Side-chain requirements for an antibody Fv against ORF060

ORF060, a protein from Bacilli, presents a chemically mixed site: short helices and loops in which lysines and acidic residues lie among a few nonpolar side chains. A binder must cover the nonpolar surface while giving nearby charges and backbone groups suitable partners. All structures and effects described here are computed, and none rests on a binding measurement.

Target sequence: MDTNKLKSKLVYNKIDPSTLLDSLKEKGINISKSSYYKRMRGEVEFSLSEIRSIADILELTPEEIMDIFFN

Starting Fv: VH: EVKLEESGGGLVQPGGSMKLSCAASGFNFGLRFLDWVRQSPEKGLEWVAEIKIKKDNYATNYAESVKGRFTISRDDSRSVVYLQMNNLKPEDTGIYYCTGRAYRYWGQGTTLTVSS VL: DIVLTQSPASLAVSLGQRATISCRASESVIKEGFEMLNWFQQKAGQPPKFLIYAVSRLHSGVPARFSGSGSGTDFSLIIHPVEEDDTAVYFCQQDAGETSTFGGGTKLEIK

Co-folded model of the target and the binder:
């Protein structure tokens, strides 16, 4: 996973991390703020269900999903 | 497919009012900021206004040239963004674009002409 | 407001050659550690089309002959090799401040 590419997606699309986490919660995925930052530091991996939901919220293309999460 | 479709432009006299609408579809409208950007031969592209999302209490920002005269608003249930324009001046003449997802999607624009 | 100054105002480039368009910002365009400098293409009668974000990152579907470079307050859009379809006006844009601003545009013609 390329954490910097995910961070850049949030900034350039004007999506705050808390907005992402709230949207994930609406999809039944509960990630605490601290758990999110552990994933962004590479200490924990996003699950496939988490990746799928993030991609839907951010409206990522298949190319972007591969480039960010499966590089 | 993302679509943004502006409407409501036309000819208006100085001092008049006009309300623009932009119907949006094909993206997560409620999660995205919306902007109006206008274009004229004299000034080129000029950002006009931004409206944020419900989480941000729909906070707005305006270009100095339109503050106090223009109001951006949105209706998330209808996926529409509006621009209410009051006390129009000749320098407000131009093509008004609705844009979303941090300027990645643009409508075709609607033309406003402010002239005697 | 952050003022973006583009140069040249227009240029004519032979097919297959390099076009370089400059954009200078009056102050930093950094937000949260990312340079918020974008490039747009606008063909006659059309709305602007998003080309490049973050100085150098190509938007999906943009041909690799487009590239961006620069840092600080000095940025460039490079088109190489130039093709007939590249006839357009090109704008830089910053989205770092409370207000977004655009450069004055650069008209590219193919000789």
């Amino acid at each position: 996973m390329d954490t910097n590419k995910l961070k850049s997606k949030l900034v350039y699309n004007k999506i705050d991390p808390s907005t992402l986490l709230d949207s994930l919660k609406e999809k039944g995925i509960n990630i605490s703020k601290s758990s999110y930052y552990k994933r962004m530091r590479g200490e924990v991996e996003f699950s496939l269900s988490e990746i799928r939901s993030i991609a839907d919220i951010l409206e990522l293309t298949p190319e972007e999903i591969m480039d960010i999460f499966f590089n | 497919e993302v679509k943004l479709e502006e409407s409501g432009g036309g000819l208006v006299q100085p001092g008049g009012s006009m309300k623009l609408s932009c119907a949006a579809s094909g993206f997560n409208f409620g999660l995205r900021f919306l902007d109006w950007v206008r274009q004229s031969p004299e000034k080129g592209l000029e950002w006009v206004a931004e409206i944020k999302i419900k989480k941000d209490n729909y906070a707005t920002n305006y270009a100095e040239s339109v503050k106090g005269r223009f109001t951006i608003s949105r209706d998330d249930s209808r996926s529409v963004v509006y621009l209410q324009m009051n006390n129009l001046k000749p320098e407000d003449t131009g093509i008004y674009y609705c844009t979303g997802r941090a300027y990645r999607y643009w409508g075709q624009g609607t033309t406003l002409t402010v002239s005697s | 407001d952050i003022v973006l100054t583009q140069s040249p105002a227009s240029l004519a480039v032979s097919l297959g050659q390099r076009a370089t368009i400059s954009c200078r910002a009056s102050e930093s365009v950094i937000k949260e550690g990312f340079e918020m400098l974008n490039w747009f293409q606008q063909k006659a009668g059309q709305p602007p089309k998003f080309l490049i974000y973050a100085v150098s990152r190509l938007h999906s579907g943009v041909p690799a002959r487009f590239s961006g470079s620069g840092s600080g307050t000095d940025f460039s859009l490079i088109i190489h090799p130039v093709e007939e379809d590249d006839t357009a006006v090109y704008f830089c844009q910053q989205d770092a401040g409370e207000t977004s601003t655009f450069g004055g545009g650069t008209k590219l013609e193919i000789k």

Binder residues carry the prefix HC (heavy chain) or LC (light chain), and unprefixed residues belong to the target. Numbering is sequential along each chain and follows no antibody scheme. Each step modifies the incumbent, the best design so far, and is compared with it.

Step 1 makes HC K55→L in CDR-H2, where the lysine lies against S18 and T19. Predicted affinity decreases sharply, and the starting design remains the incumbent. Leucine touches the same residues, so the likely cause is the removal of a positive charge from a polar surface near D16 and D22.

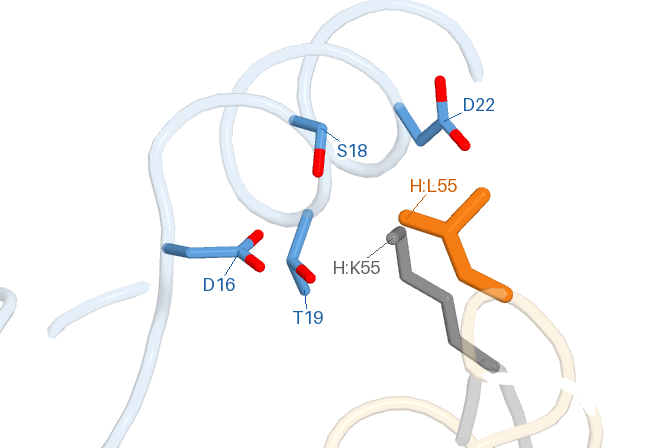
HC K55→L beside D16, S18, T19 and D22, with the old side chain gray, the new one orange and target residues blue. Here and below, any dashes link polar atoms that lie close in one sampled model; the description keeps to bonds found in a majority of the models.

Step 2 combines LC E35→D in CDR-L1 with LC D95→L in CDR-L3. The glutamate hydrogen-bonds to Y12 through its backbone, and the aspartate forms a salt bridge with K14. The pair is predicted to be very harmful and is discarded. LC D35 keeps the backbone bond, whereas LC L95 has no lasting target contact. The lost salt bridge is the more obvious suspect, although the substitutions are not separated here.

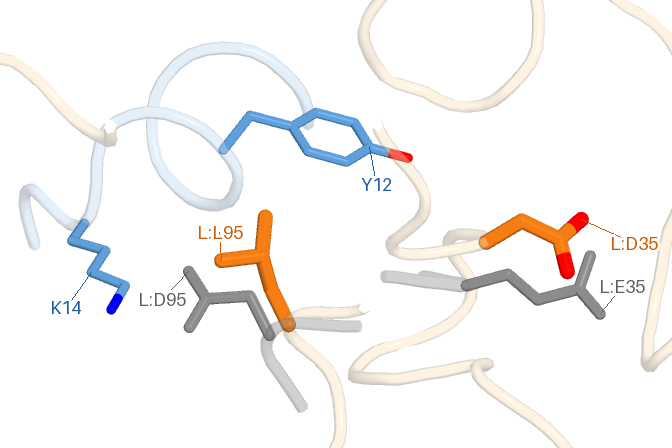
LC E35→D and LC D95→L, with Y12 and K14.

Step 3 pairs HC L31→T in CDR-H1 with HC I53→Q in CDR-H2. The leucine grazes I15, T19, S23 and I57, and the isoleucine grazes T19. Together they are predicted to destabilize the complex greatly, and neither is kept. HC Q53 gains a hydrogen bond to T19, but HC T31 no longer reaches I15 or I57, and HC N28 loses its bonds to the backbone of D56 and I57. The added polar contact may not repay this disturbance of CDR-H1.

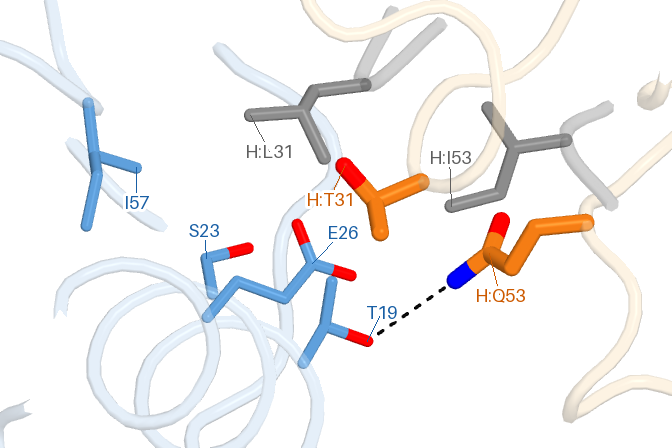
HC L31→T and HC I53→Q, with T19, S23, E26 and I57.

Step 4 introduces HC N28→K in CDR-H1. The asparagine hydrogen-bonds to the backbone of D56 and I57, rests on E59 and binds it through its own backbone. Predicted affinity increases, and this design becomes the incumbent. Lysine retains the backbone bond to E59, lies along D56, I57 and E59, and forms a salt bridge with D56. A long, positive side chain appears to suit this acidic patch better than a short amide.

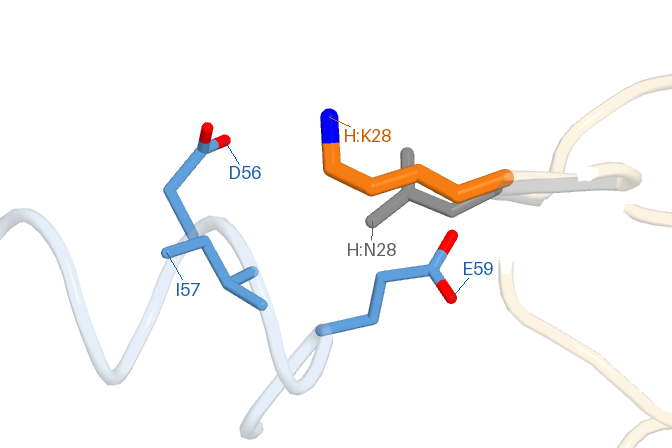
HC N28→K, with D56, I57 and E59.

Step 5 makes HC R101→K and HC R104→L in CDR-H3. HC R101 forms a salt bridge with E59, while HC R104 sits near the like charge of K9. The combination is predicted to stabilize the complex, and both substitutions are carried forward. HC K101 hydrogen-bonds to the backbone of L58 and E59, and HC L104 makes no persistent contact. Nearby, HC A102 settles against Y12 as LC F34 and LC E35 release it. Relief of repulsion from K9 is plausible, but neither substitution can be credited alone.

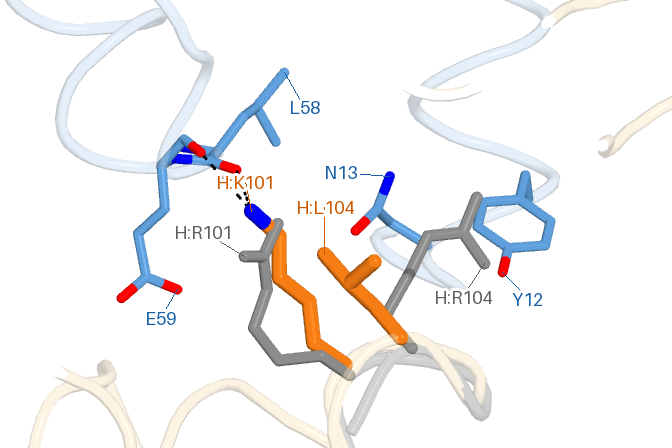
HC R101→K and HC R104→L, with Y12, N13, L58 and E59.

Step 6 tests HC F33→E in CDR-H1, where the ring lies against K14. This is expected to hurt severely and is not retained. Glutamate still touches K14 and even adds a salt bridge. However, K14 already pairs with HC E50 and LC D95, so another carboxylate may crowd the site with negative charge while removing aromatic cover from the lysine's hydrocarbon stem.

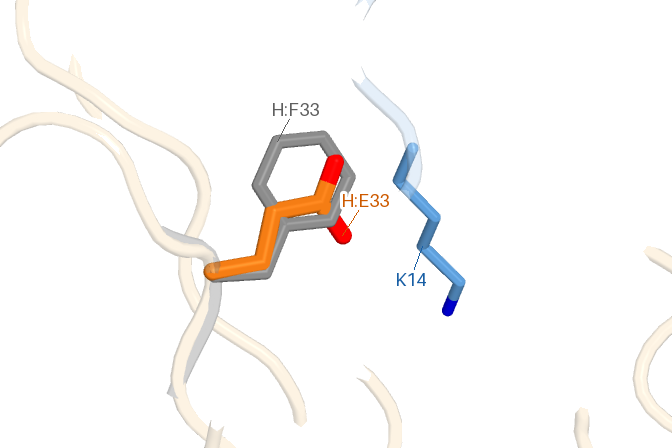
HC F33→E, with K14.

Step 7 makes HC A102→S in CDR-H3. The alanine touches Y12 and hydrogen-bonds to it through its backbone. The substitution is predicted to be harmless but offers no clear gain, so the incumbent stands. Serine keeps these contacts and adds a hydrogen bond to the Y12 backbone, which may only offset the cost of taking a hydroxyl out of water.

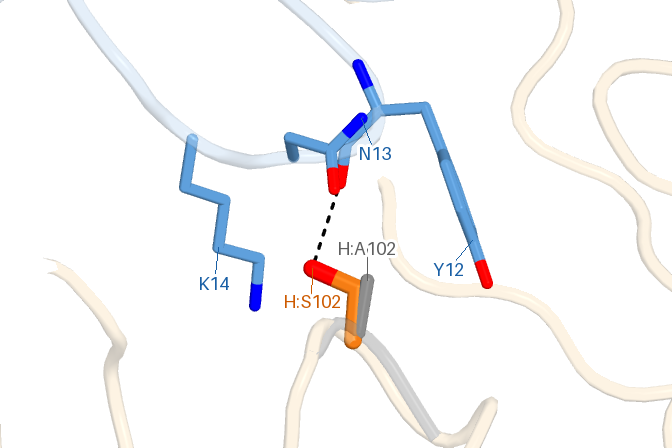
HC A102→S, with Y12, N13 and K14.

Step 8 examines HC K55→G. In the incumbent, this lysine contacts S18 and T19 and also forms a salt bridge with D22. Predicted affinity decreases, and lysine stays. Glycine has no steady contact with the target. Both glycine and leucine remove the charge, which supports an electrostatic role for this position, though the contacts do not explain why leucine costs more.

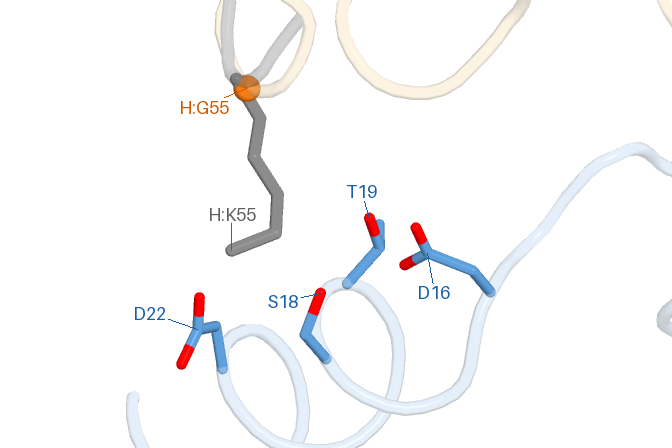
HC K55→G, with D16, S18, T19 and D22.

Step 9 introduces LC F34→Y in CDR-L1, whose ring covers N4, K7, S8 and V11. Predicted affinity is essentially unchanged, and phenylalanine is retained. Tyrosine adds hydrogen bonds to the side chain and backbone of N4 and reaches Y12, while HC A102 and LC F50 lose their packing against Y12. These changes may cancel, with the shared aromatic ring doing most of the work.

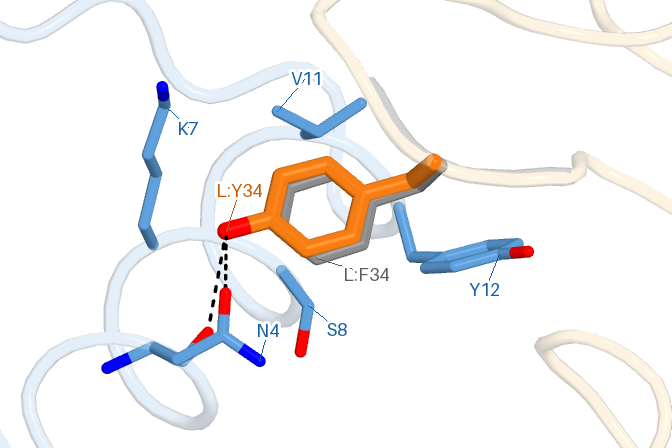
LC F34→Y, with N4, K7, S8, V11 and Y12.

Step 10 makes HC Y103→F in CDR-H3, where the tyrosine only brushes Y12. The effect is predicted to be neutral, leaving the incumbent in place. Phenylalanine makes no lasting target contact, suggesting that the hydroxyl contributes little.

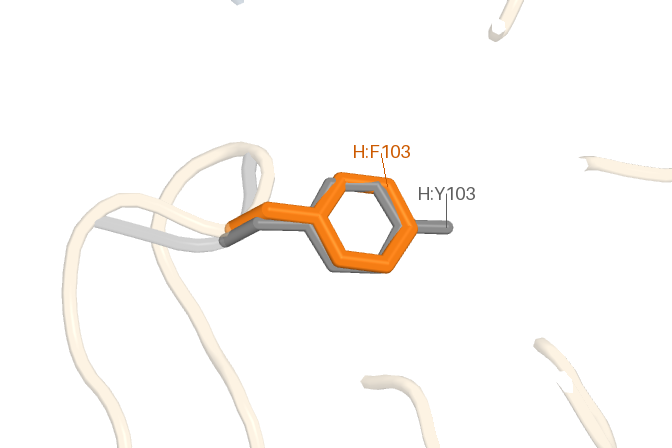
HC Y103→F, with no target residue close enough to be drawn.

Step 11 combines LC N38→D in CDR-L1 with LC S60→R in CDR-L2. The asparagine rests against Y12, and the serine touches T61 and hydrogen-bonds to T61 and E63. The pair is predicted to be harmful and is dropped. LC D38 gains a hydrogen bond to Y12, while LC R60 still touches T61 but loses the serine's bonds and forms no salt bridge with E63. Either those lost bonds or a partly buried charge beside Y12 could be responsible.

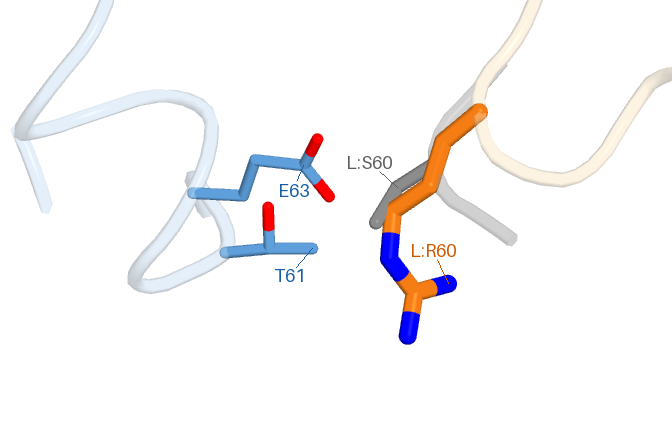
LC S60→R, with T61 and E63.

Step 12 tests HC R32→L in CDR-H1. The arginine hydrogen-bonds to N13 and the L58 backbone and forms a salt bridge with E59. The substitution is predicted to destabilize the complex strongly, so arginine remains. Leucine touches only I15. This nonpolar contact is probably a poor replacement for a guanidinium group that links separate segments of the target.

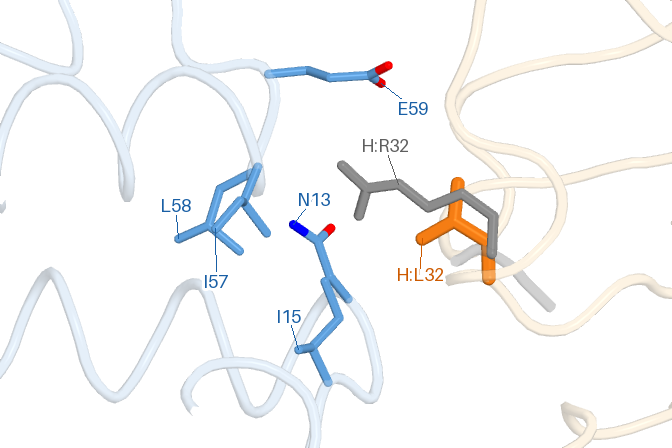
HC R32→L, with N13, I15, I57, L58 and E59.

Step 13 makes HC F27→N in CDR-H1, where the phenylalanine has only marginal contact with E59. Predicted affinity decreases steeply, and the variant is set aside. Asparagine is just as marginal, but HC K28 loses its backbone bond to E59, and HC R32 exchanges its bonds to N13 and the L58 backbone for one to the I57 backbone. The ring probably supports the loop shape that positions these neighbors.

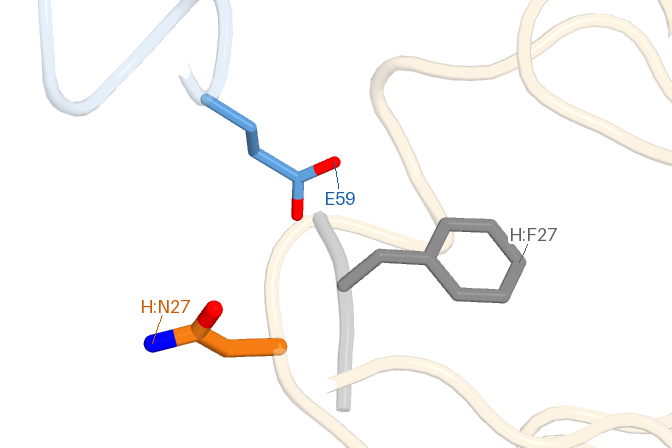
HC F27→N near E59, with the old binder laid onto the new pose.

Step 14 introduces LC D95→G, replacing the aspartate that pairs with K14. This is expected to hurt, and the incumbent is unchanged. Glycine has no stable target contact, and LC K31 and LC F34 lose contact with V11 and N4, respectively. The result supports a role for the salt bridge, without showing how much of the larger loss in step 2 is due to it.

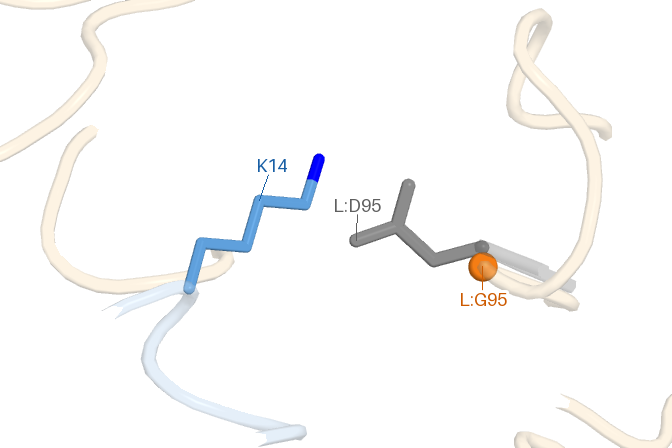
LC D95→G, with K14.

Step 15 makes LC M36→Q in CDR-L1, where methionine lies against V11 and Y12. The substitution is predicted to be helpful and joins the incumbent. Glutamine only skims these residues, while LC Y53 gains contact with K9, LC R57 with S8 and LC S60 with E64, and LC F34 leaves N4. The local contacts do not explain the gain, which may reflect a small reseating of the light chain.

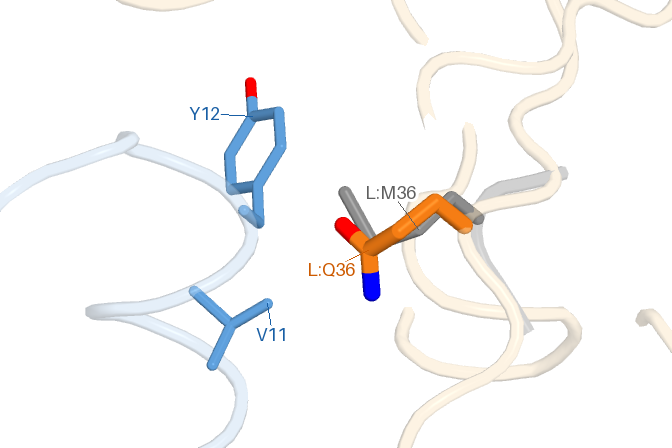
LC M36→Q, with V11 and Y12.

The best design overall carries HC N28→K, HC R101→K, HC R104→L and LC M36→Q. Its predicted affinity is far higher than that of the starting Fv, and its interface is modelled with confidence.

Final Fv: VH: EVKLEESGGGLVQPGGSMKLSCAASGFKFGLRFLDWVRQSPEKGLEWVAEIKIKKDNYATNYAESVKGRFTISRDDSRSVVYLQMNNLKPEDTGIYYCTGKAYLYWGQGTTLTVSS VL: DIVLTQSPASLAVSLGQRATISCRASESVIKEGFEQLNWFQQKAGQPPKFLIYAVSRLHSGVPARFSGSGSGTDFSLIIHPVEEDDTAVYFCQQDAGETSTFGGGTKLEIK

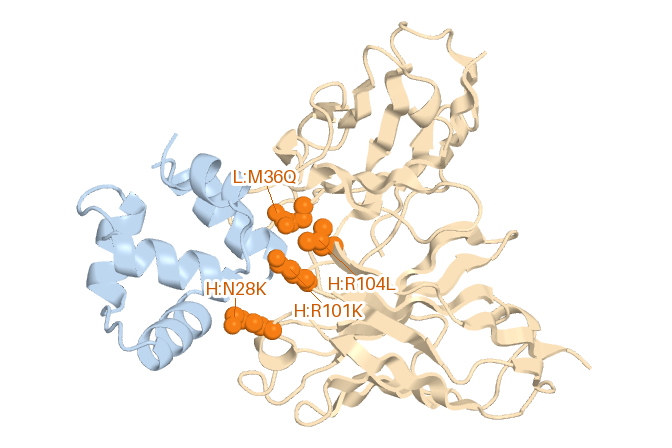
The whole final complex, with the target pale blue, the binder pale orange and side chains that differ from the start as orange spheres.

The predictions favor long, positive side chains along the target's acidic surface: HC K28 at D56, HC R32 between N13 and E59, HC K101 at the L58 and E59 backbone, and HC K55 near D22. At K14 they favor the carboxylates of HC E50 and LC D95 together with the ring of HC F33. The helix bearing V11 and Y12 accepts either phenylalanine or tyrosine at LC 34 and alanine or serine at HC 102, with LC F50 and LC Y53 covering Y12 and glutamine preferred to methionine at LC 36. Less certain, because they come from paired substitutions, are an uncharged residue at HC 104 near K9 and a small hydrogen-bonding residue at LC 60 beside T61 and E63.

The predictions disfavor removing the charges at HC 32, HC 55 or LC 95, trading the ring beside K14 for another acid, and replacing HC F27, which appears to shape CDR-H1 despite scarcely meeting the target. An added hydrogen bond or salt bridge does not by itself raise predicted affinity, particularly when it costs existing packing.